The target is the DUF86 domain-containing protein from an unclassified Sulfuricurvum.

Target sequence: MYDEKNLIYIMTMLECSEKVWIYSGKYKTANDFIWADEQQPLNGVISLFIAIGEESKKIDQNLKQDISTQMDWASVAGIRDKISHDYRGIDEAILWNTIKRELVILKNALVEMVALINPSKEILDAFLDSPYYRHLGYLRQ

Starting antibody Fv, numbered sequentially along each chain: VH: QVQLVQSGAEVKKPGASVKVSCKAFGYTFTKYYIHWVRQAPGQGLEWVGWINPYNGITNYAQKFQGRVTMTRDTSISTAYMELSRLRSDDTAVYYCARYDIDITGADIWGQGTMVTVSS VL: DIQMTQSPSSVSASVGDRVTIACRASESVYYGLNWYQQRPGKAPQLLIYAADDLQSGVPSRFSGSGSGTDFTLTINSLQPEDFATYYCQQNGYYPFTFGGGTKLEIK

All structures and outcomes here are computed predictions, and none has been checked by measurement.

What does heavy-chain Y54R + N55Y do to the starting design?

Prediction: Predicted binding is weaker. In CDR-H2, Y54 lies against target D66, I67 and S68 and hydrogen bonds to the backbone of target Q65, while N55 hydrogen bonds to target E112. The variant cannot be placed reliably, so either the lost ring or the lost amide could be responsible. The start remains the working design.

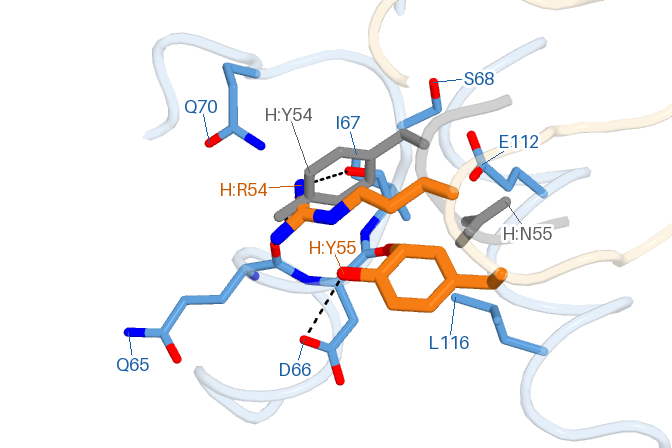
Heavy-chain Y54R + N55Y, with old side chains in gray, new ones in orange, and target residues including Q65, D66 and E112 in blue. Dashes in these pictures mark polar contacts in a single prediction; the text counts only contacts that most of the models share.

How does light-chain Y93P fare?

Prediction: This edit is predicted to be damaging. Y93, in CDR-L3, hydrogen bonds to target E18 and rests against target E18 and Y138. Proline has neither the reach nor the hydroxyl, which may explain the loss, although the variant's position on the target is uncertain.

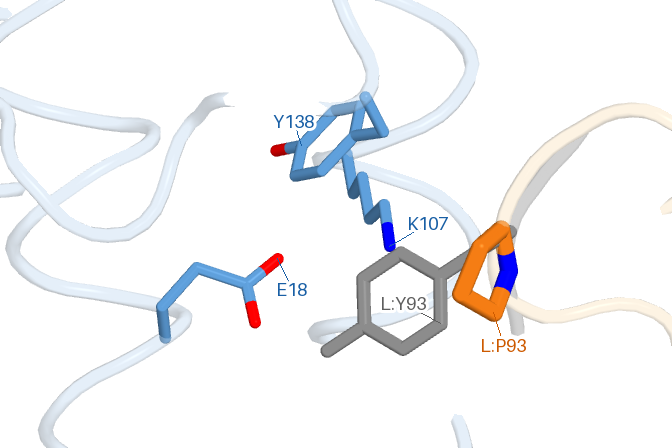
Light-chain Y93P, laid onto the earlier design's pose, with target E18, K107 and Y138.

What about heavy-chain N55D + light-chain Y49F?

Prediction: The pair weakens predicted binding. Heavy-chain N55 hydrogen bonds to target E112, whereas light-chain Y49, in the framework, only grazes target R101. No dependable pose emerges. Putting a negative charge beside the target's glutamate is a plausible cause, but neither edit is tested alone.

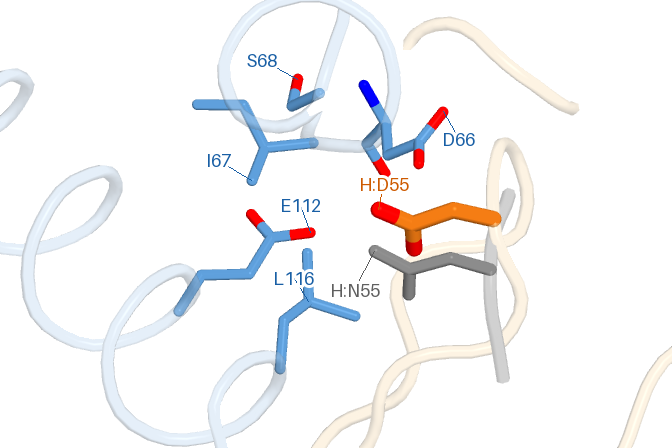
Heavy-chain N55D with target D66, S68 and E112.

What happens with light-chain Y30R?

Prediction: Binding is predicted to be weaker. The CDR-L1 tyrosine lies on target W21 and I22. Where the arginine would sit is unclear, but a flexible, charged side chain probably suits this hydrophobic patch less well than a ring does.

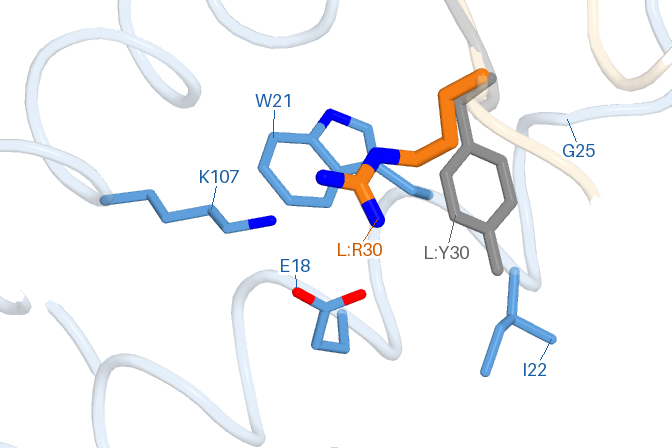
Light-chain Y30R, superimposed on the earlier design's pose, with target W21, I22 and G25.

How does heavy-chain I57V + light-chain G32A compare?

Prediction: Predicted binding is stronger, and this variant becomes the working design. In CDR-H2, I57 touches target A115 and L116, and the shorter valine keeps the L116 contact. Light-chain position 32 has no consistent contact as glycine or alanine, but its neighbours gain some: Y30 meets target G25, and Y31 hydrogen bonds to the backbone of target Y27. Alanine may steady CDR-L1, though the gain cannot be assigned to either edit.

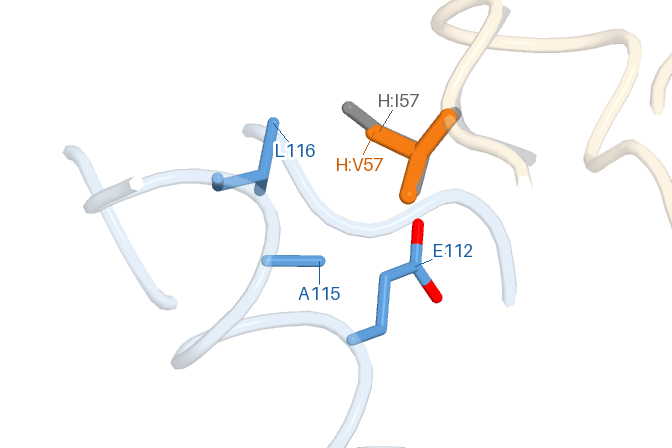
Heavy-chain I57V with target E112, A115 and L116.

What is the effect of heavy-chain Y33E?

Prediction: It is predicted to be severely damaging. Y33, in CDR-H1, hydrogen bonds to target E112, and the variant has no trustworthy pose. Glutamate removes both ring and hydrogen-bond donor, and its charge would probably repel that target residue.

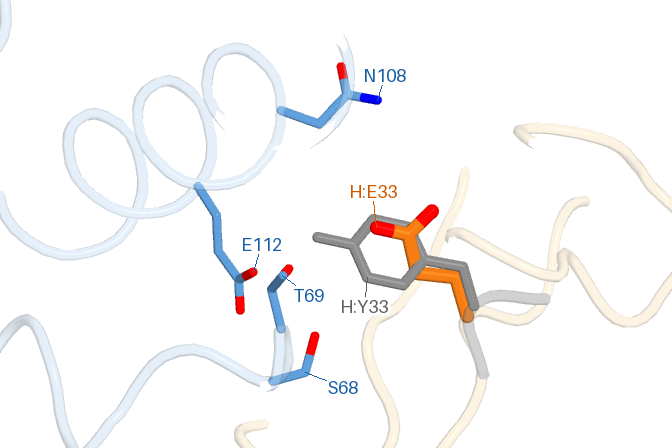
Heavy-chain Y33E with target S68, T69, N108 and E112.

What comes of heavy-chain D102R + light-chain F96W?

Prediction: The pair is predicted to be advantageous, and both edits join the working design. In CDR-H3, D102 brushes target I105, while R102 brushes target Q70 as well. In CDR-L3, F96 has no lasting contact, and the larger tryptophan just reaches target N108. Such faint contacts do not explain the gain or show which edit supplies it.

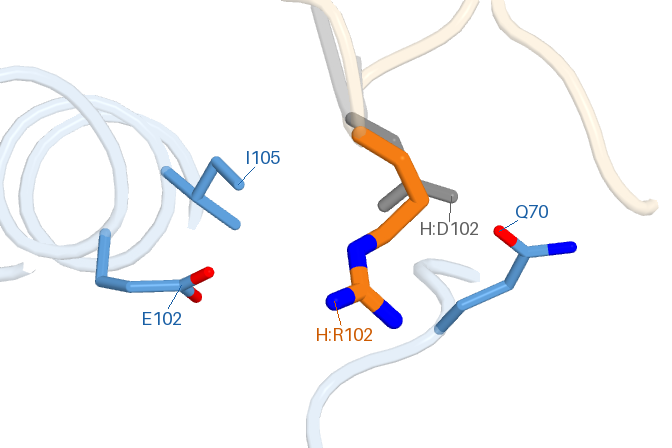
Heavy-chain D102R with target Q70, E102 and I105.

How does light-chain Y30I + Y93N perform?

Prediction: Predicted binding is much weaker. Y30 covers target W21 and I22, and Y93 engages target E18 and Y138. The new contacts cannot be established. Isoleucine is still hydrophobic and asparagine can still hydrogen bond, so ring shape and reach may matter at one or both positions.

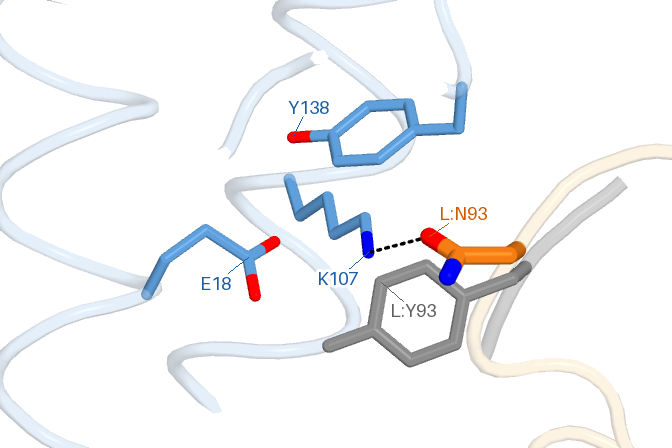
Light-chain Y93N with target E18, K107 and Y138.

What does heavy-chain N52Y + D107G do?

Prediction: Together, these edits are predicted to be highly damaging. N52, in CDR-H2, hydrogen bonds to target S68 and E112. Tyrosine leans on target I67 and S68 but makes neither bond. Position 107, in CDR-H3, has no regular target contact before or after. The lost bonds are the more visible explanation, though glycine could also loosen CDR-H3.

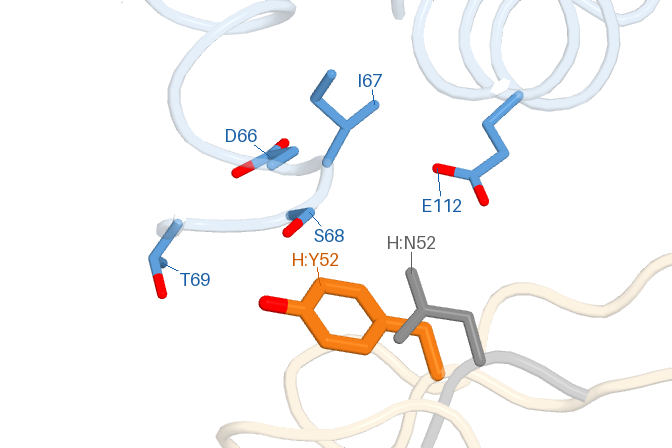
Heavy-chain N52Y with target I67, S68 and E112.

And heavy-chain Y33F + V57I?

Prediction: Binding is expected to be far weaker. In the working design, Y33 touches target T69 and hydrogen bonds to target E112, while V57 sits against target E112 and L116. The variant's pose is unresolved. Phenylalanine lacks the bonding hydroxyl, a likely cost, but the return to isoleucine may contribute too.

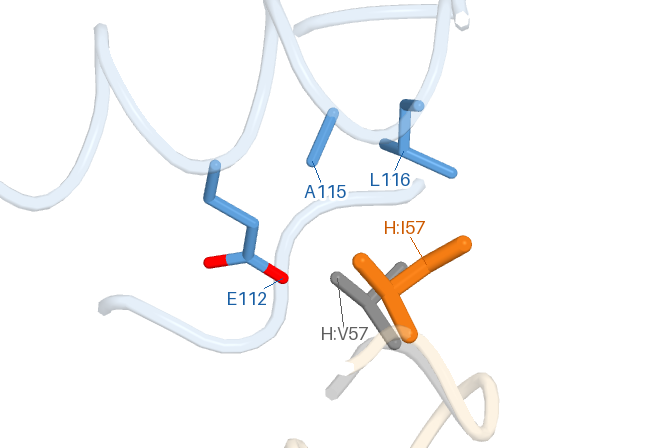
Heavy-chain V57I with target E112, A115 and L116.

How does light-chain Y93R turn out?

Prediction: It makes predicted binding much weaker. Arginine could in principle pair with target E18, the tyrosine's hydrogen-bond partner, yet no convincing pose results. Taken with the proline and asparagine variants, this suggests that the site needs a ring against target Y138 as well as a polar tip.

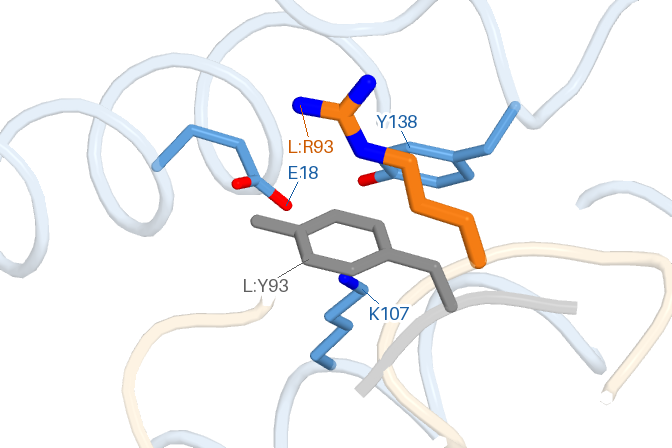
Light-chain Y93R with target E18, K107 and Y138.

What follows from light-chain A32F + D53Y?

Prediction: This combination is predicted to be very damaging. A32 lightly touches target V104, and D53, in CDR-L2, forms salt bridges with target K100 and R101. Tyrosine gives up that charge pairing, and phenylalanine may be too bulky for the alanine's space. Without a reliable structure or single edits, these causes cannot be separated.

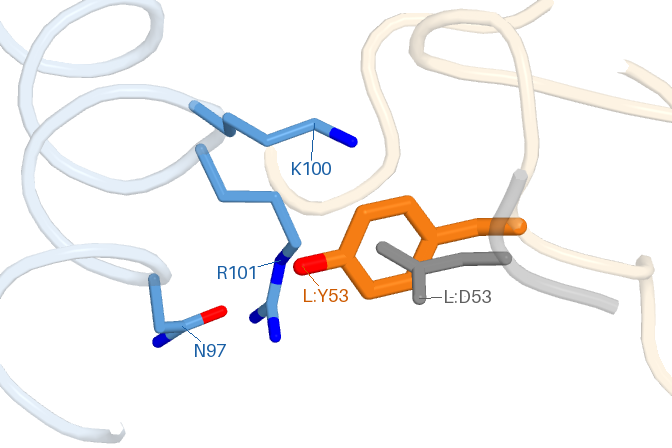
Light-chain D53Y with target N97, K100 and R101.

What about heavy-chain N52Y + Y54N?

Prediction: Predicted binding is far weaker. N52 hydrogen bonds to target S68 and E112, and Y54 rests on target D66 and S68. Exchanging the two leaves the antibody's placement in doubt. The loop has the same composition, so it seems to matter where the small amide and the ring each sit.

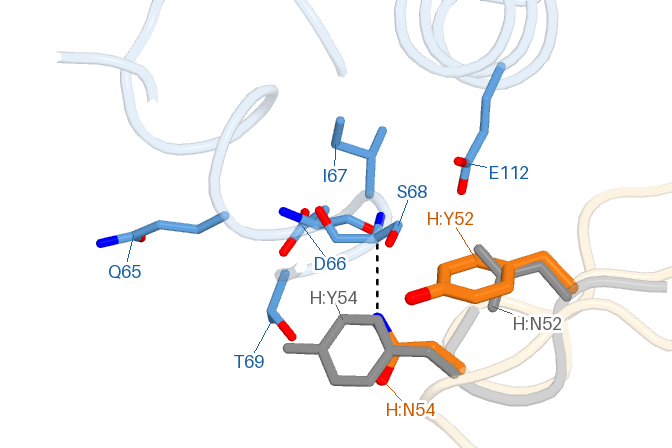
Heavy-chain N52Y + Y54N with target Q65 through T69 and E112.

What does heavy-chain Y54N do by itself?

Prediction: Alone, it is predicted to be severely damaging. Tyrosine packs against target D66 and S68, whereas asparagine only skims them. A broad ring appears necessary to cover this stretch of the target, which also fits the earlier variant with arginine here.

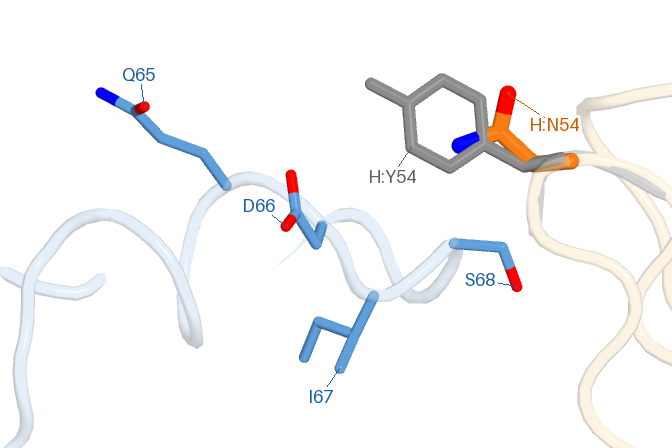
Heavy-chain Y54N with target Q65, D66, I67 and S68.

How does heavy-chain V57M + light-chain Y31F fare?

Prediction: Modelled binding is much weaker. Methionine keeps the valine's contacts with target E112 and L116 and adds target A115, but heavy-chain N52 stops packing against target E112. Light-chain F31 still lies on target W96, I99 and K100, without the tyrosine's hydrogen bonds to the backbone of target S24 and Y27. Methionine may disturb CDR-H2, or phenylalanine may suffer from losing bonds with nothing in return.

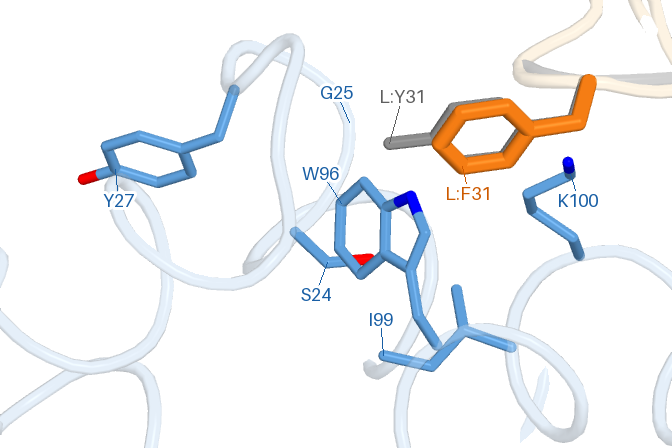
Light-chain Y31F with target S24, Y27, W96, I99 and K100.

What happens with light-chain Y31W?

Prediction: Predicted binding is stronger, and the edit enters the working design. Tryptophan also gives up the backbone bonds to target S24 and Y27, but it keeps the contacts with target W96, I99 and K100 and extends to target W21 and G25. Its larger ring probably compensates by covering more of this mostly nonpolar surface.

Elsewhere, heavy-chain Y54 gains a contact with target T69. Heavy-chain T104 loses its packing with target V104, light-chain Y49 its packing with target R101, and light-chain D53 its salt bridge to target K100.

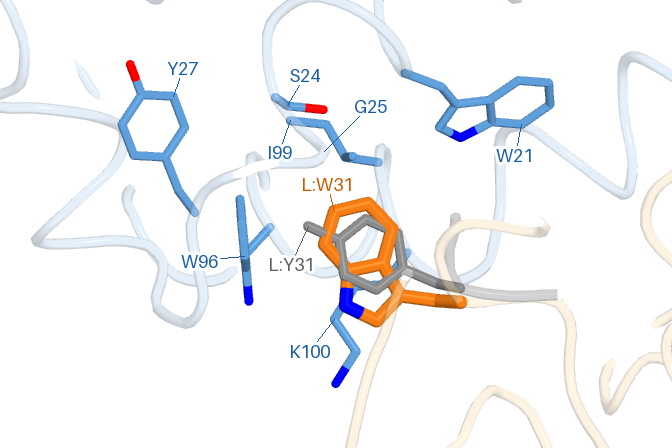
Light-chain Y31W with target W21, G25, W96, I99 and K100.

Which design comes out best overall?

Prediction: It is the one carrying heavy-chain I57V + D102R and light-chain Y31W + G32A + F96W. Its predicted binding is much stronger than that of the start, and its interface is modelled with confidence.

Final sequence: VH: QVQLVQSGAEVKKPGASVKVSCKAFGYTFTKYYIHWVRQAPGQGLEWVGWINPYNGVTNYAQKFQGRVTMTRDTSISTAYMELSRLRSDDTAVYYCARYDIRITGADIWGQGTMVTVSS VL: DIQMTQSPSSVSASVGDRVTIACRASESVYWALNWYQQRPGKAPQLLIYAADDLQSGVPSRFSGSGSGTDFTLTINSLQPEDFATYYCQQNGYYPWTFGGGTKLEIK

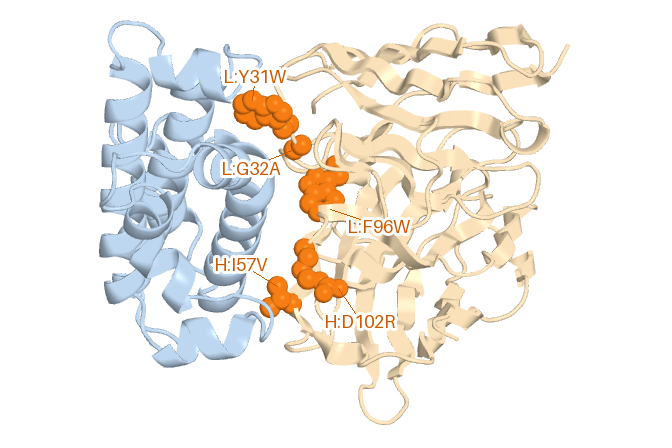
The whole final complex, with the target in pale blue, the antibody in pale orange, and side chains that differ from the start as orange spheres.

What does this target want from a binder?

On the heavy-chain side, the predictions favor neutral hydrogen-bond donors around target E112, supplied by Y33, N52 and N55, and the ring of Y54 over target D66, S68 and T69. Valine at heavy-chain position 57, against target L116, appears in the best variants, though it is never tested alone.

On the light-chain side, they favor aromatics: Y30 against target W21 and G25, a broad W31 reaching from target W21 to W96 and I99, and Y93 engaging target E18 and Y138. Acidic light-chain D52 and D53 complement target K100 and R101, and the backbone of light-chain G92 hydrogen bonds to target K107. Light-chain A32 and W96 and heavy-chain R102 make little direct contact and are supported only as parts of paired edits.

The predictions argue against placing acids beside target E112 and against replacing the interface tyrosines with small or charged side chains. Less directly, since the evidence comes from pairs, they also discourage extra bulk at heavy-chain positions 52, 55 and 57 or light-chain position 32, and removing the charge of light-chain D53.